The starting design is a 75-residue minibinder that lays two helices across a helical surface of its target, Group-specific protein from Bacillus. The target sequence shown may be one domain of that protein.

Target: MNQDTKRFIYNIEQKMAICFEEVSKSIQSGEQECFKNNILNILSDVSIMVRLTEVYMLIEQESTKELEQLQDKLVQGQIYFETEYTK

Starting design: SNIKGMSKEELKDFVFKIHKRIAEGAIEKADKTKAELKELEKEDPKIAKALIKPVDAIKDMVTSLYNPVDDRQNQ

On the binder's first helix, V15, H19 and I22 cover the target's stretch from D45 to Y56, and K29 pairs with target D45. On the second, I58, M61 and L65 meet a hydrophobic surface that includes target I12, C19, L43 and V50, while R72 pairs with target E60 and E62.

All structures and effects here are computed, and none has been confirmed by experiment. Each trial makes several swaps in the template, the best design so far, and is compared with it. Residues belong to the binder unless marked as the target's.

Trial 1, I22Y+A26Y+I47K+P54Y, is predicted to impair binding severely. The variant has no reliable placement, so only the old contacts offer clues. I22 and A26 sit against target D45, I47 by target Q32, and P54 against target E22, V23 and I39. Three tyrosines may be too bulky for these close-fitting sites.

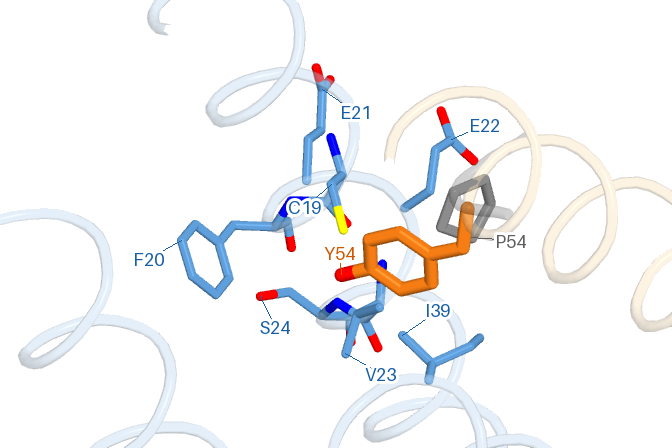
P54Y overlaid on the template's pose near target E22, V23 and I39, with the old side chain gray, the new one orange and target residues blue. These views use one predicted model apiece and draw its polar contacts as dashes; the discussion ignores those that don't recur across predictions.

Trial 2 makes A30K+Y66H+R72K+Q73E and is expected to hurt badly, leaving the pose uncertain. A30 and Y66 only graze the target, but R72 forms salt bridges and Q73 hydrogen-bonds to target Y56. Lysine keeps the charge without arginine's broad bonding group, and E73 adds an acid near an acidic patch, so either could contribute.

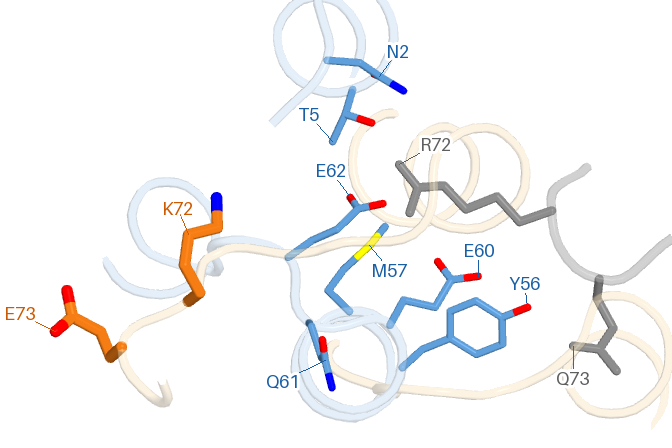
R72K+Q73E overlaid on the template's pose near target Y56, E60 and E62.

In trial 3, L11E+L37K+V55M+I58T is predicted to be very damaging, with no dependable pose. L11 rests against target I59, L37 against target F35, and I58 among target C19, I39, I42 and L43. Making all three polar or charged plausibly costs too much hydrophobic contact.

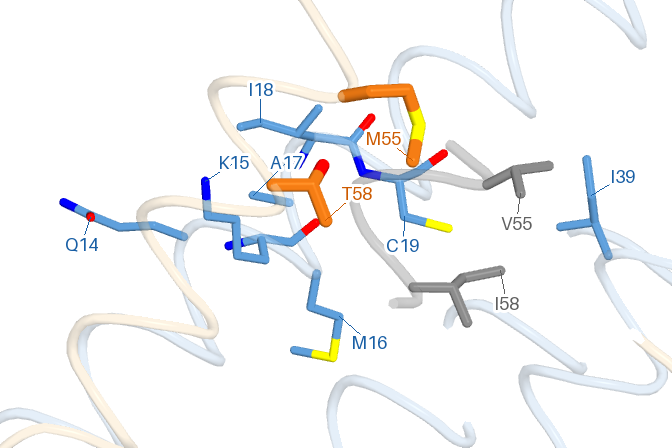
I58T+V55M overlaid on the template's pose near target C19 and I39.

Trial 4, E36A+Q73H, is predicted to be tolerated, with no clear change. A36 gives up glutamate's contact with target F35, while H73 keeps the hydrogen bond to target Y56 and also leans on that residue. The small gains and losses may cancel, and the template stays.

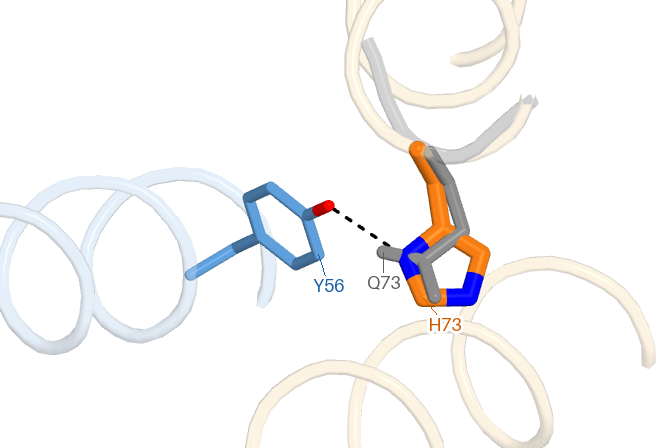
Q73H beside target Y56, with the old binder overlaid on the new pose.

With K29Q+E36L, trial 5 is expected to reduce affinity sharply. In the template, K29 bonds to target N41 and D45, and E36 touches target F35. Glutamine cannot keep the salt bridge, but without a trustworthy pose the cause remains open.

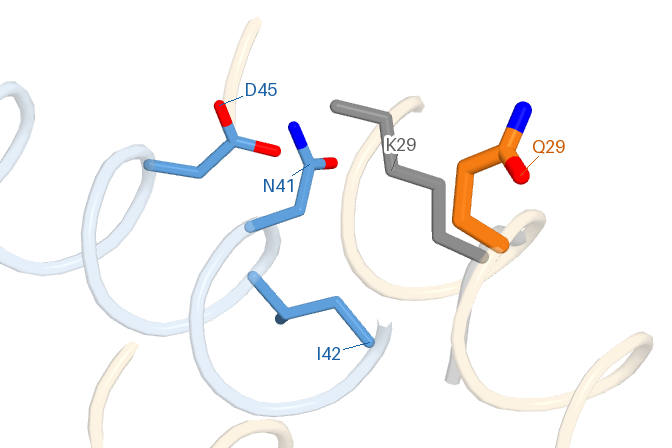
K29Q overlaid on the template's pose near target N41, I42 and D45.

Trial 6 tries I58L+M61R+V62D, which is predicted to impair binding heavily and yields no convincing complex. M61 lies among target I12, K15, M16 and C19, and V62 against target M49. Burying charges on this largely nonpolar surface seems a likelier cause than the modest reshaping at 58.

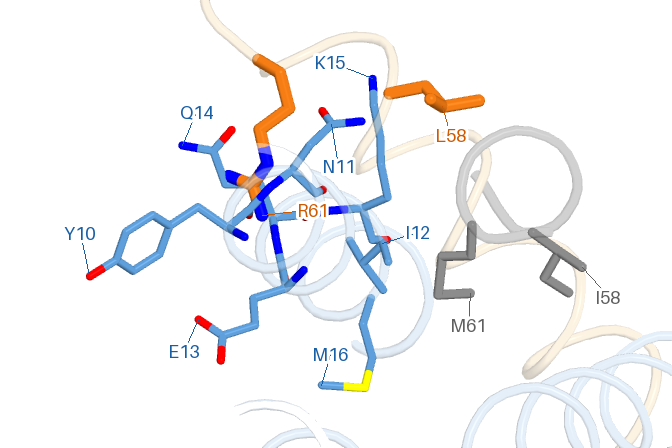
M61R+I58L overlaid on the template's pose near target I12, K15 and M16.

In trial 7, D60E+S64P is expected to hurt greatly, and the placement is again unreliable. D60 pairs with target K15, and S64 hydrogen-bonds to target N11. Glutamate preserves the charge, whereas proline lacks both serine's hydroxyl and a backbone NH and may distort the second helix.

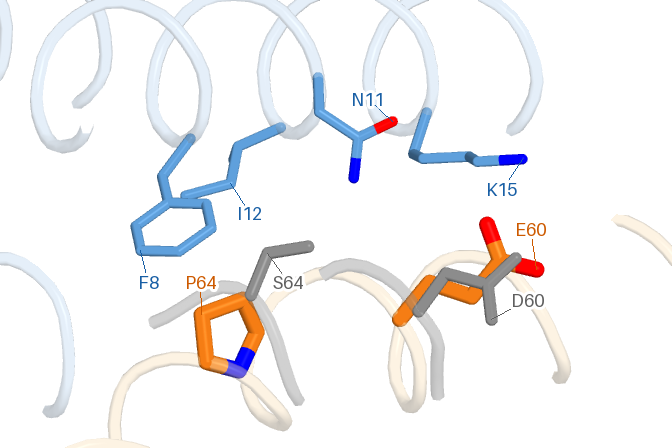
S64P+D60E overlaid on the template's pose near target N11, I12 and K15.

Trial 8, V15I+D44W+L65A, is predicted to be highly damaging, with the pose in doubt. V15 fits against target L52, V55 and Y56, and L65 against target I12, M49 and V50, while D44 is in a loop without lasting contact. Alanine may leave a cavity at 65, and isoleucine may crowd 15.

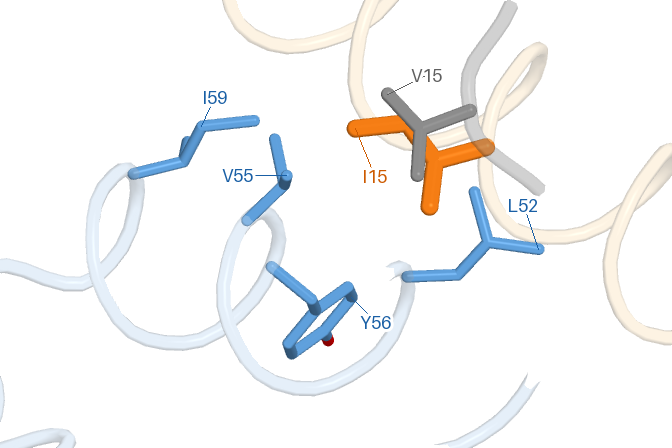
V15I near target L52, V55, Y56 and I59.

Trial 9 combines P54I+Q73H and is predicted to improve binding. I54 meets the same target residues as proline, E22, V23 and I39, and H73 again bonds to and leans on target Y56. Since Q73H made little difference in trial 4, removing a proline from the helix is the likelier source, though P54I is never tried alone. Both swaps enter the template.

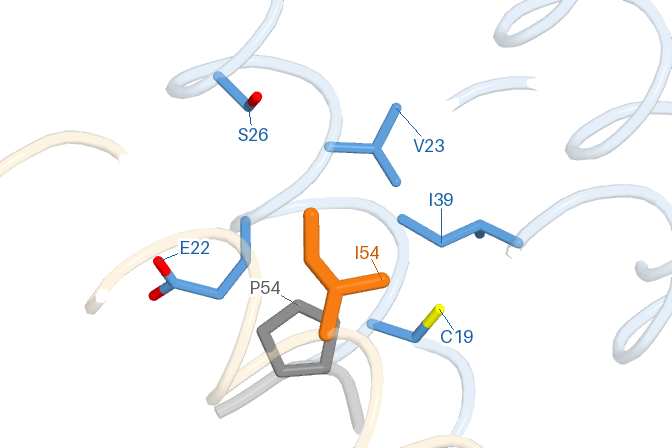
P54I near target E22, V23 and I39.

In trial 10, H19F+I47L+R72E is expected to reduce affinity substantially. F19 still touches target M49 and L52 but cannot hydrogen-bond to target T53. E72 loses the salt bridges to target E60 and E62, whose charge it now shares, and L47 leaves target S29 and Q32. The lost polar pairings are the most plausible explanation.

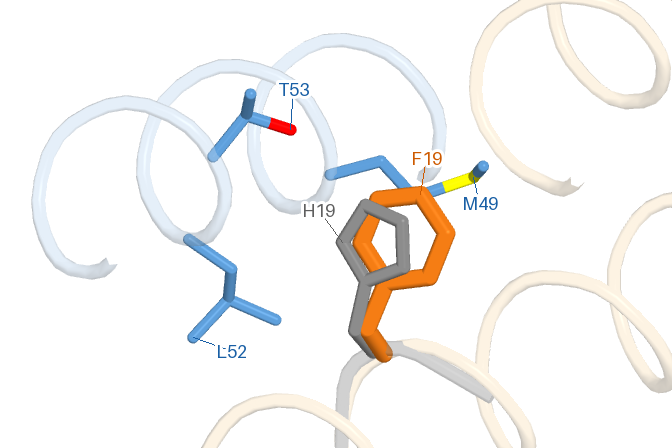
H19F near target M49, L52 and T53.

Trial 11, M61S+L65F, is expected to hurt. Serine only brushes target C19, where methionine also covered target K15 and M16. F65 reaches those two residues but leaves target F8 and M49, so the ring appears to shift the packing without making up for the loss.

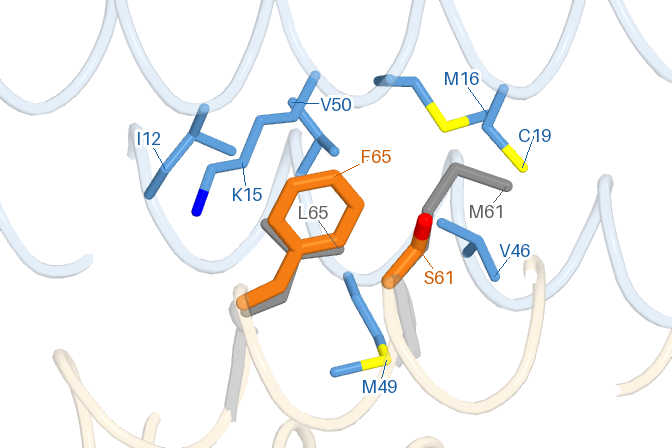
L65F+M61S near target I12, M16 and V50, with the old binder overlaid on the new pose.

For trial 12, K8R+I22V+E36A+L40F is predicted to be advantageous. R8 hydrogen-bonds to the backbone of target I59 and E62 and touches target L67, a fit that suits arginine's several donors. V22 keeps isoleucine's partners and adds target Y85, A36 touches target F35, and F40 spans target Q32 and F35. The unchanged I3 also settles against target Q71, L74 and V75. No swap can be credited individually, and all four are carried forward.

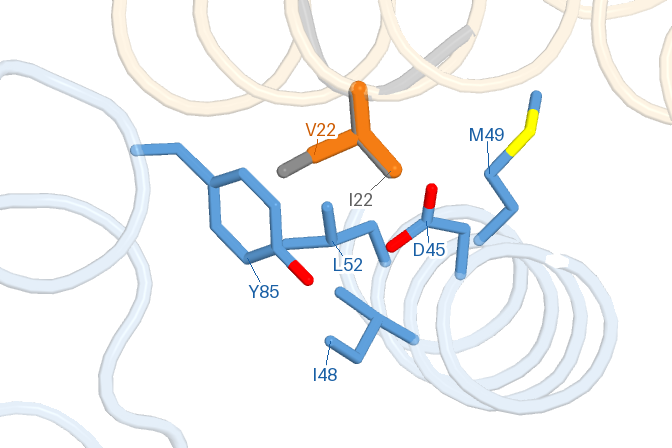
I22V near target D45, I48, M49 and Y85, with the old binder overlaid on the new pose.

Trial 13, E9K+A50K, is expected to leave affinity about the same. Position 9 has no lasting contact before or after, and K50 gains a hydrogen bond to target S26. Such a bond at the rim may be worth little when water can supply an equivalent. Neither swap is kept.

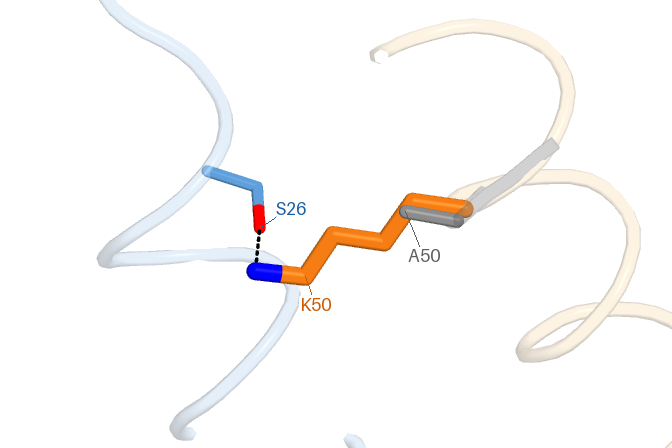
A50K beside target S26.

Trial 14 introduces K12L+I47L+P68L, which is expected to enhance affinity. L12 gives up the salt bridge to target E60 but still lies against target Y56, I59 and E60. L47 rests on target S26, and L68 reaches target F8 and M57, where proline had no stable contact in the template. Added hydrophobic cover and the removal of another helix proline could both contribute. All three join the template.

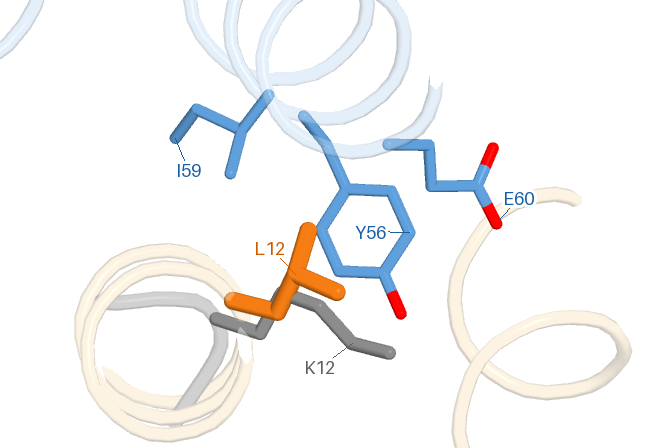
K12L near target Y56, I59 and E60.

In trial 15, R8F+K29N+V62T is predicted to impair binding. F8 cannot make arginine's backbone hydrogen bonds, N29 loses the bonds to target N41 and D45, and T62 brings a hydroxyl against target M49. I3 also leaves its patch around target L74. Several of these changes could share the cost.

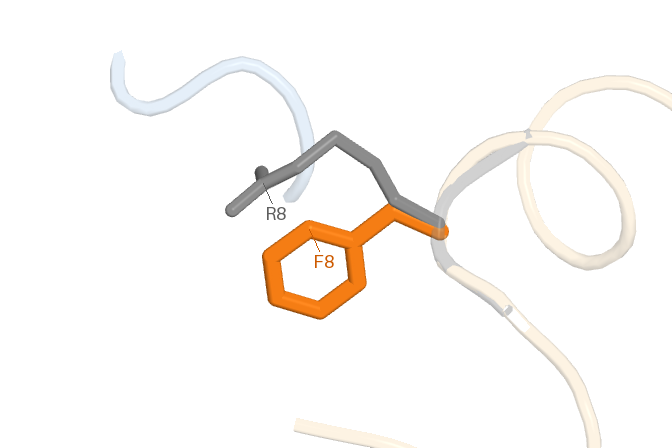
R8F, with the old binder overlaid on the new pose and no target residue close enough to draw.

Trial 16, K29E+L37E+I54A+S64I, is predicted to be tolerated, with little net effect, and is not adopted. E29 loses lysine's bonds, E37 still touches target F35, and A54 retains only target C19. I64 extends from target F8 to N11 and I12, which may compensate. Evidently the K29 salt bridge and the I3 contacts, also lost here, are not indispensable, and trial 9's gain may owe more to losing proline than to isoleucine's bulk.

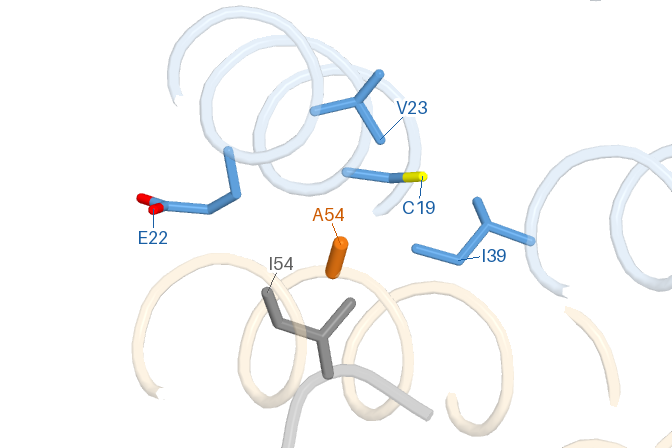
I54A near target C19, E22 and V23.

With L11G+T33L+L68H+H73Y, trial 17 is expected to hurt considerably. G11 nearly loses target I59, H68 gives up the close fit against target F8 and M57, and Y73 holds target Y56 only through a backbone hydrogen bond. L33 gains target F35, N38 and I39, apparently too little to offset these losses. Glycine may also loosen the first helix.

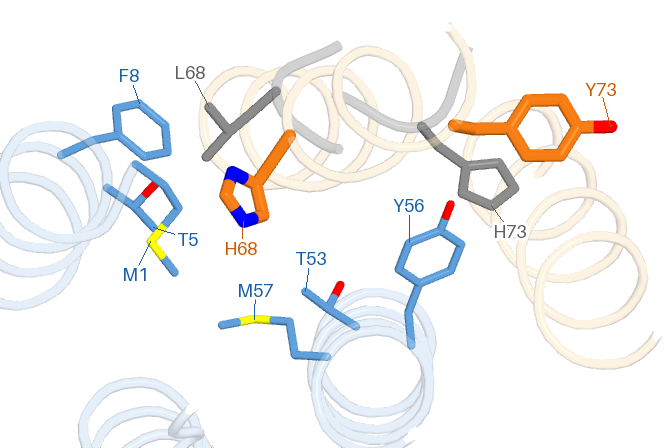
L68H+H73Y near target F8, Y56 and M57.

Trial 18, A36I+L51I, is expected to reduce affinity. I36 sits more fully on target F35, but I51 keeps only that residue, where leucine also reached target I27 and I39. Branching nearer the backbone may suit this site poorly, though the swaps are not separated and the I3 contacts disappear too.

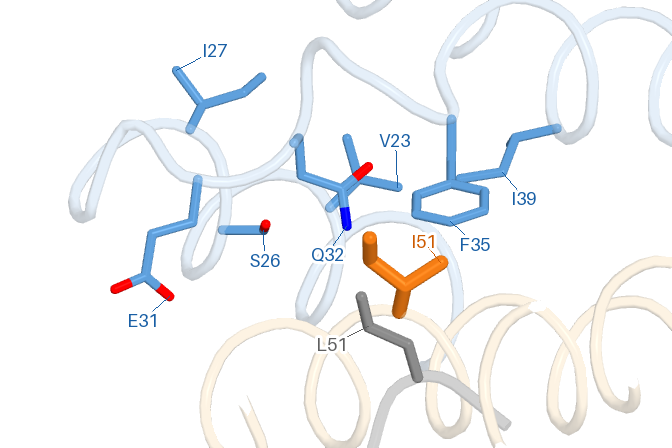
L51I near target I27, F35 and I39.

In trial 19, L47H+M61Q+V69I is predicted to be very damaging. H47 trades contact with target S26 for a hydrogen bond to target S29, Q61 loses target I12, and I69 keeps valine's partners, target T53 and Y56. I3 again comes away. A polar residue at 61 is a suspect, as in trials 6 and 11, but the modest contact changes do not fully explain so large a drop.

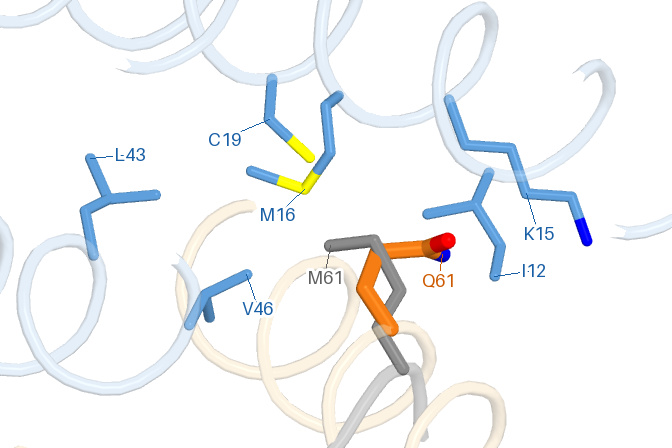
M61Q near target I12, K15 and M16.

The best design overall is the template from trial 14, carrying K8R+K12L+I22V+E36A+L40F+I47L+P54I+P68L+Q73H. It is predicted to bind far better than the start, and its interface is modelled with confidence.

Final design: SNIKGMSREELLDFVFKIHKRVAEGAIEKADKTKAALKEFEKEDPKLAKALIKIVDAIKDMVTSLYNLVDDRHNQ

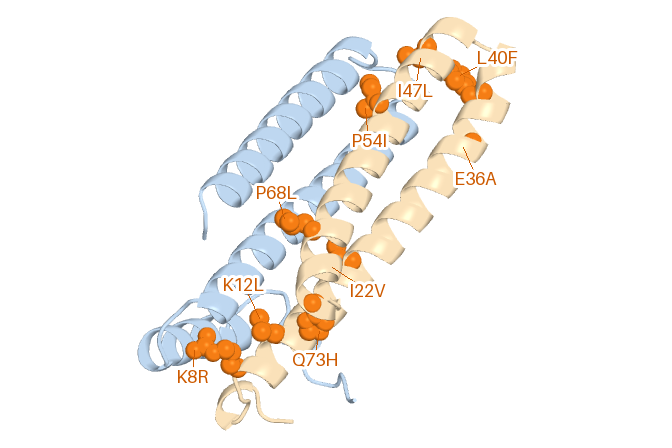
The whole final complex, with the target pale blue, the binder pale orange and side chains that differ from the start as orange spheres.

The predictions favor a continuous hydrophobic face on two unbroken helices, although combined swaps make each position's role an inference. On the second helix, I58, M61 and L65 cover the target's central surface around I12, M16, C19 and V50, flanked by L51 at target F35 and I39 and by L68 at target F8 and M57. On the first, L11, L12 and V15 cover target L52 to I59, with a compact aliphatic residue at 22 and F40 beside target F35.

The favored polar groups have specific partners: R8 with the target's backbone at I59 and E62, H19 with target T53, R72 with target E60, and H73 with target Y56. Positions 9, 29, 37 and 50 appear more forgiving, and 54 accepts isoleucine or alanine. The predictions argue against prolines within the second helix, several large rings at close-fitting sites, an acid at 72, and small, polar or charged replacements at 11, 58, 61, 62 and 65.